# Nanobody mutations against a Turicibacter tyrosine phosphatase domain protein

The target was the tyrosine specific protein phosphatases domain-containing protein from Turicibacter.

Target sequence: MEIKIMSQQEAQNWSYDQWMGVALLISILGTHSKIPTFYKNPRIIEKISLTFDDIQTVQENHTLLSEEHCLQIRDFVLEHAEEVECIVIHCYTGVSRAAAIAFAICHLLNLDDTWIWVSERYYPNKYCVHKLNRVLNLGLTEQDIQSRYQYKEKKHQLS

Starting nanobody, numbered sequentially like the target: QVQLQESGGGLVQAGGSLRLSCAASGSIVSNNLTTWYRQAPGKQREWVATMRKSGKIHYASSVEGRFTLSRDNAKNTVYLQMNSLKPEDTAVYYCNLRLNLQGYWGQGTQVTVSS

Here is the predicted structure of the unmutated complex.
């Protein structure tokens, strides 16, 4: 099972790929974003779209990740994960929101999440990580989460 | 634990037909995800068709209308009926079965379509 984080452009390009295996697509859009066009590739057997913004607190005209979003992601993943070789999660940049969702999916599927935290490409949205951990009962302690962000902050300063 | 064996490949003239079989050993349930791939020499592996656990079938656009995926649960076998074969269908065909988030591969069967 592969979990992949993409920017919106990368996911659009990937949707035209005919050589990759059977996949799921999780599309994360912002409240005021234009809806992207994806090629309707038959190997992308299921898709879900969710709308929430890359924010940490309640903001006017913006949407935080909700409990309903968390449950929709869980139900979608648990229903379909055994049917695919790959799960692709994208947001606009592929840095923050998609990385937080990928973190949660790794724990839902008992997969290692280290690759998200050691990479310089990703910085999971903190609000989303805490909410997903709580709502989905992923089993991470506050120290487990803090240690991951402490590693990220330290690595970012050194690079 | 799970072993897959493809069969039914061979040489056929353009416009002809072949039926590939993917026989599974071990505890194979009728609702497992089964996928066919193909790979021509020097090319990337190409997805061909998938039968989902529900029995819903998805086909690559290049084969839709010509290929039919079916299952015989009593024999633990999935079939790929290939009609109206073209030279571009020439490849080694592999079946893949997914169980418990793991993929199992057969050794493949050669299909050669002469013009």
């Amino acid at each position: 099972m592969e979990i992949k984080i993409m920017s919106q452009q990368e996911a659009q390009n990937w949707s035209y790929d005919q050589w990759m295996g059977v996949a799921l697509l999780i599309s994360i859009l912002g409240t005021h974003s234009k809806i992207p066009t994806f090629y309707k590739n038959p190997r992308i057997i299921e898709k879900i779209s969710l709308t929430f913004d890359d924010i940490q607190t309640v903001q006017e005209n913006h949407t935080l990740l909700s409990e309903e979003h968390c449950l929709q992601i869980r139900d979608f993943v648990l229903e379909h994960a055994e049917e695919v070789e790959c799960i692709v999660i994208h947001c606009y940049t592929g840095v923050s929101r998609a990385a937080a969702i990928a973190f949660a999916i790794c724990h839902l599927l008992n997969l290692d999440d280290t690759w998200i935290w050691v990479s310089e490409r990703y910085y999971p949205n903190k609000y989303c990580v805490h909410k997903l951990n709580r709502v989905l009962n992923l089993g991470l302690t506050e120290q487990d989460i803090q240690s991951r962000y402490q590693y990220k902050e330290k690595k970012h300063q050194l690079s | 634990q799970v072993q897959l064996q493809e069969s039914g490949g061979g040489l056929v003239q353009a416009g002809g037909s072949l039926r590939l079989s993917c026989a599974a050993s071990g505890s194979i349930v009728s609702n497992n995800l089964t996928t066919w791939y193909r790979q021509a020499p020097g090319k990337q592996r190409e997805w061909v068709a998938t039968m989902r656990k529900s029995g819903k079938i998805h086909y690559a656009s290049s084969v839709e209308g010509r290929f039919t995926l079916s299952r015989d649960n009593a024999k633990n076998t999935v079939y790929l009926q290939m009609n109206s074969l073209k030279p571009e269908d020439t490849a080694v065909y592999y079946c893949n079965l997914r169980l418990n988030l793991q993929g199992y591969w057969g050794q493949g069967t050669q299909v050669t379509v002469s013009s």

All structures and effects on binding are a model's predictions, presumably reasonable but not measured.

## The CDRs and target E46, E82, E83 and E85

With R52L+N100Q+L101I in place, the binder was predicted to bind much worse than the starting design, which remained the running best. The model could not place this candidate reliably. Binder R52, in CDR2, had formed salt bridges with target E46 and E83, which leucine cannot do. In CDR3, N100 had only grazed target E82, while L101 had rested against target A81, E82 and L109. Losing the charge at 52 was a plausible cause, though it was not tested alone.

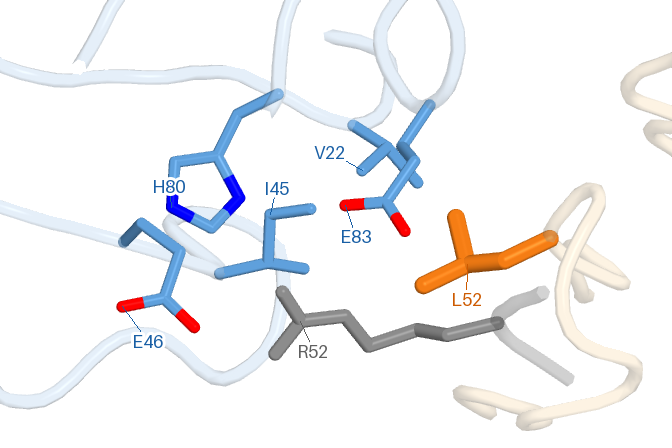
R52L beside target V22, I45, E46, H80 and E83, with the old side chain gray, the new one orange and target residues blue. Only one of the repeated predictions is pictured each time, with dashes for its possible hydrogen bonds; a bond that most other predictions lack is treated as absent in the text.

L33R+K53R+Q102R was predicted to favor binding strongly and became the running best. In CDR1, binder L33 had simply leaned on target E83. Arginine kept that contact, hydrogen-bonded to the E83 backbone and formed a salt bridge with target E85. In CDR2, R53 gave up the lysine's salt bridge to target E82, instead lying against E83 and hydrogen-bonding to it through its own backbone. Binder R102 made no lasting contact. In the framework, Y37 exchanged its hydrogen bond to target E85 for one to the target G21 backbone, and both Y37 and R45 met target M20. Arginine's long, positive side chain probably suited this acidic surface.

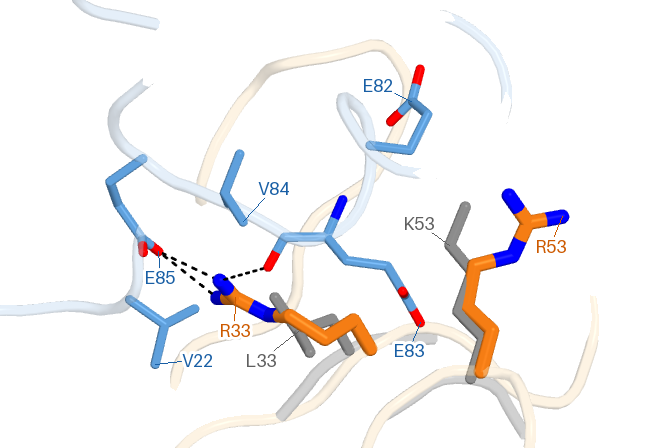
L33R and K53R beside target V22, E82, E83, V84 and E85.

The R33L+R98K+L99R candidate was dropped, with much weaker predicted binding. Binder L33 touched target E83 and V84 but lost the arginine's polar bonds. In CDR3, K98 kept the hydrogen bond to the target V84 backbone but not the salt bridge to E85, and position 99 still only brushed target E82. Binder Y37 regained its bond to E85, while the contacts with target M20 disappeared. The loss of salt bridges to E85 may explain the decline, and lysine evidently did not reproduce arginine's contacts here.

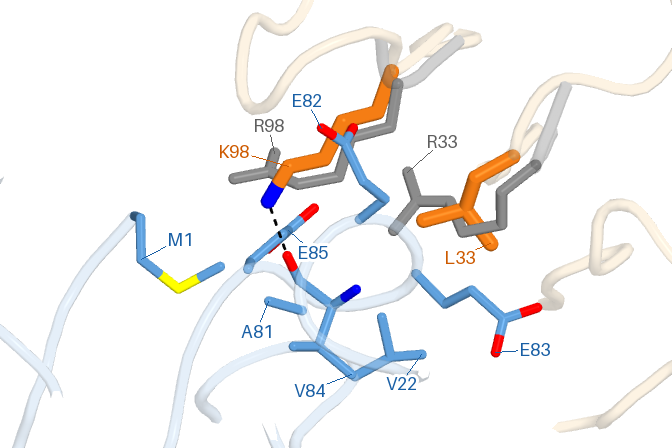
R98K and R33L beside target M1, V22 and A81 through E85.

With I57T+Y59L+L99R in place, the binder was predicted to bind better, and this candidate became the running best. The mutated residues' own contacts did not explain the gain. In CDR2, position 57 stayed clear of the target and 59 skimmed target P42, while 99 remained marginal to target E82. Binder R53, however, gained a salt bridge to target E83 and a hydrogen bond to the target E79 backbone, suggesting an indirect effect.

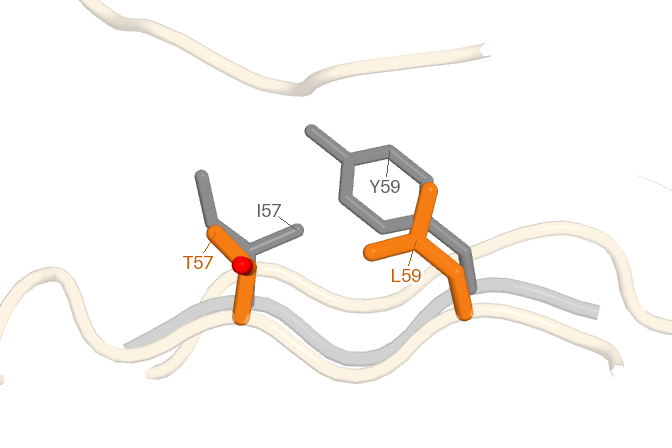
Y59L and I57T, with no target residue near enough to be drawn.

## CDR2 and CDR3 along target E79 to E85

N96Y+R98E+L101R, all in CDR3, was predicted to disfavor binding strongly and was not retained. No dependable bound structure emerged. Binder R98 had bonded to the target V84 backbone and paired with E85, so glutamate would put like charges together, a likely source of repulsion. Binder N96 had been peripheral to E85, and L101 had lain against target E82 with a backbone hydrogen bond.

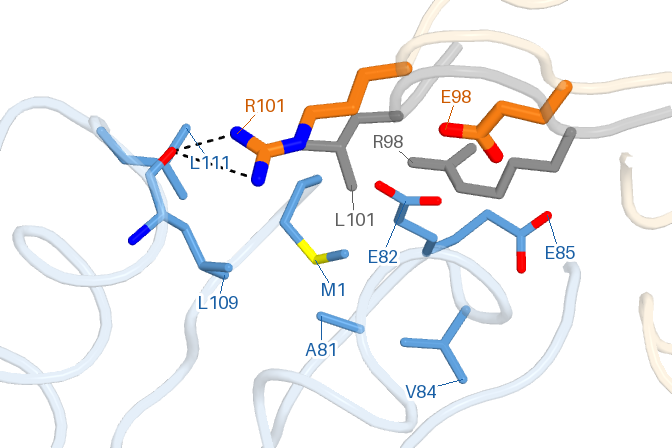
R98E and L101R beside target M1, A81, E82, V84, E85, L109 and L111.

The R52L+R53M+R99Q+L101Y candidate was discarded, as its predicted binding was far poorer and its placement uncertain. In the running best, binder R52 paired with target E46 and E83 and hydrogen-bonded to target H80 and the I45 backbone, while R53 also paired with E83. Leucine and methionine offer bulk without charge and could not sustain this network. The mutations at 99 and 101 also altered the binder's surface facing target E82.

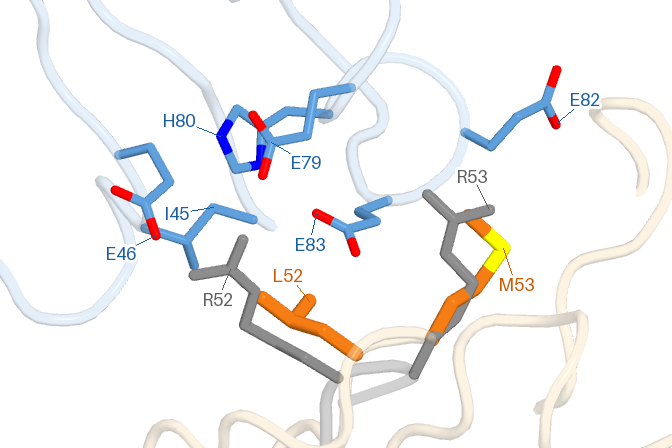
R52L and R53M beside target I45, E46, E79, H80, E82 and E83.

Carrying R33N+R53I+H58L, the binder was expected to bind much worse, so the running best stood. The model settled on no clear binding arrangement. The mutations removed the charges that binder R33 and R53 had directed at target E85 and E83, and replaced the CDR2 histidine that rested on target I45. Keeping binder R52 and R98 was apparently not enough to offset these changes.

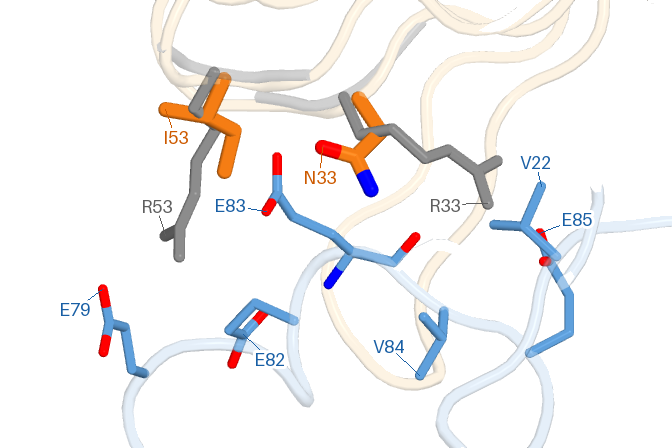
R33N and R53I, laid onto the earlier design's pose, beside target V22, E79 and E82 through E85.

R33G+R52N+R98V+N100K was predicted to weigh heavily against binding and was set aside. Binder N52 still hydrogen-bonded to target E46, V98 touched target E82, V84 and E85, and G33 made a backbone bond to E82. Yet the salt bridges from all these positions were gone, as was that from binder R53. K100 merely kept the asparagine's backbone bond to E82. New contacts, including a salt bridge from binder K56 to target E46, apparently could not replace the arginine network.

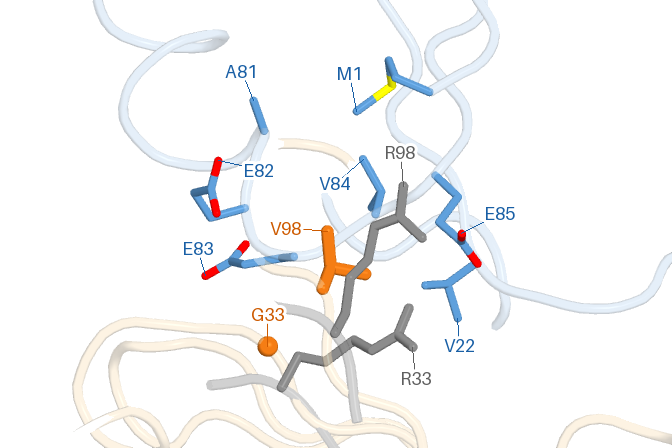
R98V and R33G beside target M1, V22 and A81 through E85.

The R33K+T50Y+R98K+R99Y candidate was rejected, with far weaker predicted binding and no trustworthy placement. Lysine preserved the charges facing target E85, but it is shorter than arginine and lacks the flat guanidinium group that can donate hydrogen bonds in several directions. The tyrosines added bulk where binder T50 and R99 had scarcely reached target V22 and E82. Either kind of change could have contributed.

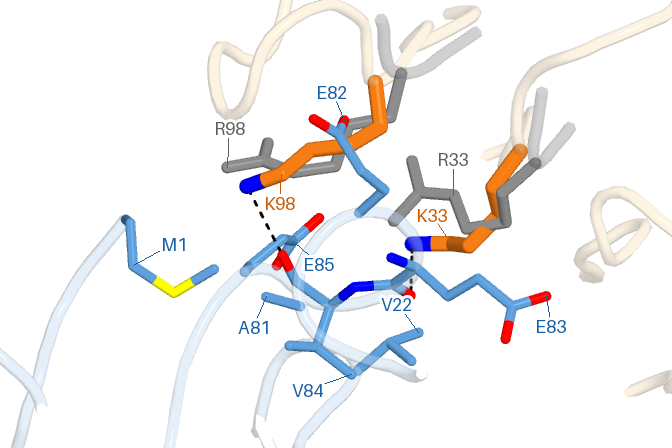
R98K and R33K beside target M1, V22 and A81 through E85.

With R52N+R53K+R98Y+N100R in place, predicted binding was much worse, and the running best was kept. The bound arrangement could not be established. The candidate lacked the arginines at 52 and 98 that had paired with target E46, E83 and E85, and had lysine at 53. Adding arginine at 100, where the binder had engaged target E82 through its backbone, did not rescue it, suggesting that the location of a charge mattered.

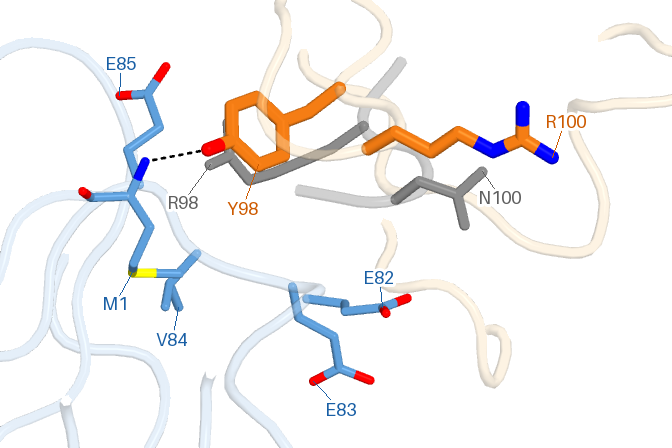
R98Y and N100R beside target M1 and E82 through E85.

R52N+R53Y+R98V was predicted to impair binding severely and was not carried forward. The model was again unsure where the binder sat. Each mutation replaced an arginine that had both paired with a target glutamate and donated a hydrogen bond to the target backbone. Asparagine and tyrosine can hydrogen-bond, but like valine they carry no charge to complement the glutamates.

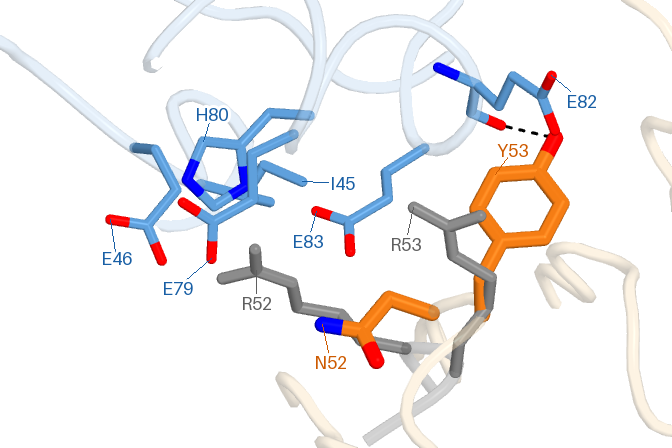
R52N and R53Y beside target I45, E46, E79, H80, E82 and E83.

## CDR1, CDR3 and the edges of the interface

The R33L+L59Y+R98M+N100G candidate was dropped, with binding computed to be much weaker. Binder L33 lay against target E83 and V84, and M98 against E85, but neither could form a salt bridge. G100 lost the backbone bond to target E82, and Y59 remained marginal to target P42. Binder R52 also lost its hydrogen bonds to target I45 and H80. Although binder Y37 bonded to E85, nonpolar contact seemed a poor substitute for charge pairing there.

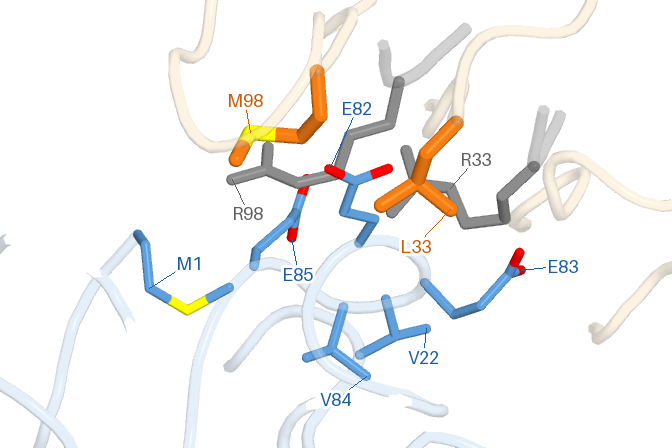
R33L and R98M beside target M1, V22 and E82 through E85.

With R33M+R52L+R99T+N100K in place, the binder was predicted to bind far worse, leaving the running best unchanged. No credible complex was obtained. Nonpolar residues at 33 and 52 removed partners for target E85, E46 and E83. Near target E82, the binder lost a peripheral charge at 99 and gained one at 100, which was unlikely to compensate.

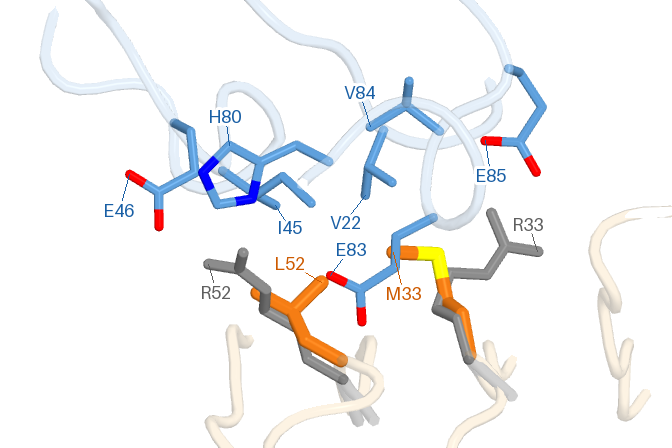
R52L and R33M, laid onto the earlier design's pose, beside target V22, I45, E46, H80 and E83 through E85.

R33A+N100D+L101R had a roughly neutral predicted influence on binding and did not displace the running best. Binder A33 kept only a nonpolar contact with target E83, D100 lost the backbone bond to target E82, and R53 lost its salt bridge. However, binder R101 formed a salt bridge with E82, lay against target L109 and bonded to its backbone. These gains may have balanced the losses, and R33 was evidently dispensable in this combination.

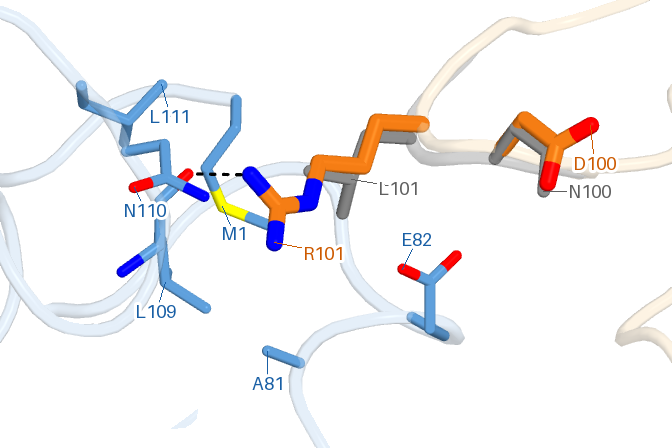
L101R and N100D beside target M1, A81, E82, L109, N110 and L111.

The R53L+H58F+L101P candidate brought little predicted gain or loss, so the running best stayed. Binder L53 still lay against target E83 and kept its backbone hydrogen bond, but lost the salt bridge and the bond to target E79. F58 rested on target I45 as histidine had, and P101 had no stable contact. Binder R52 and R98 lost their bonds to the target backbone but kept their salt bridges. A new salt bridge from binder R99 to target E82 possibly made up the difference.

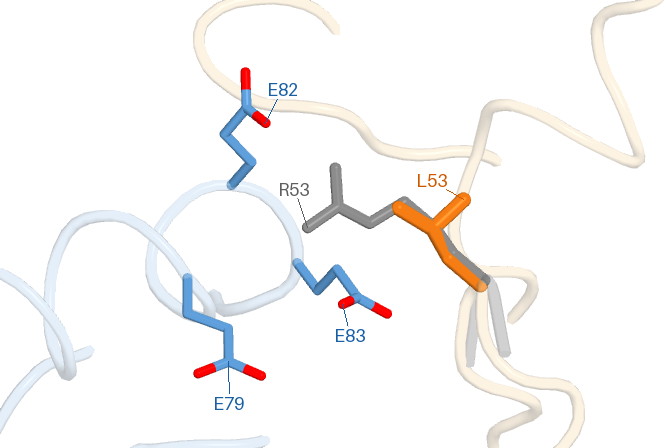
R53L beside target E79, E82 and E83.

With I28T+N32H+T34M+L59Y in place, the binder was predicted to bind better and became the running best. The CDR1 positions 28, 32 and 34 had no persistent target contact before or after, and the restored Y59 only skimmed target P42. Elsewhere, binder Y37 regained its hydrogen bond to target E85, and L101 met target M1. A subtle change in loop support was possible, but the contacts did not identify a responsible mutation.

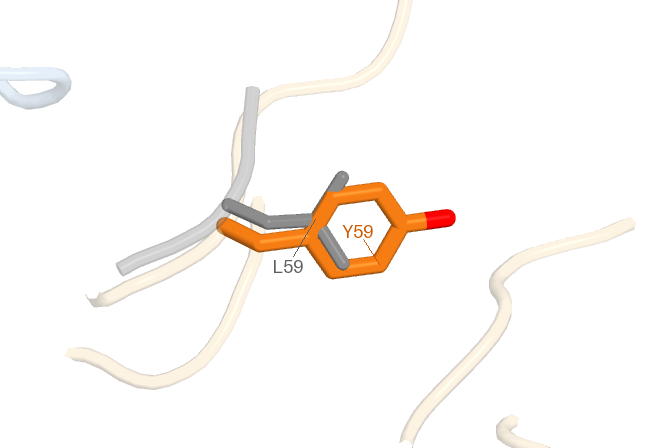
L59Y, with no target residue near enough to be drawn.

## The complex as a whole

This last candidate was the best overall, with a confidently modelled interface and much better predicted binding than the start. It carried I28T+N32H+L33R+T34M+K53R+I57T+L99R+Q102R.

Final sequence: QVQLQESGGGLVQAGGSLRLSCAASGSTVSNHRMTWYRQAPGKQREWVATMRRSGKTHYASSVEGRFTLSRDNAKNTVYLQMNSLKPEDTAVYYCNLRRNLRGYWGQGTQVTVSS

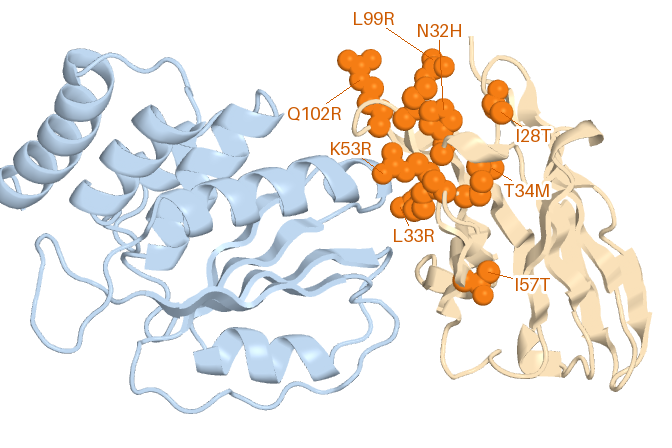
The whole final complex, with the target pale blue, the binder pale orange and side chains that differ from the start as orange spheres.

The predictions favored arginines placed against the target's glutamates. Binder R52, pairing with target E46 and E83, and binder R98, pairing with target E85, appeared most important. Every candidate that replaced either was predicted to bind far worse, although each also carried other mutations. Binder R33 and R53 reinforced the contacts with E85 and E83, and either could be lost with little predicted change in candidates that gained a salt bridge to target E82 from position 101 or 99.

Around this charged core, the favored design kept binder Y37, R45 and W47 against target M20 to V22, with W47 also covering target P42 and R43. Histidine or phenylalanine fitted at 58 beside target I45, while binder N100 and L101 held target E82 through backbone hydrogen bonds. The predictions argued against uncharged residues at 52 and 98, against lysine or glutamate at 98, and against removing several arginines at once in the expectation that a positive charge elsewhere would replace them.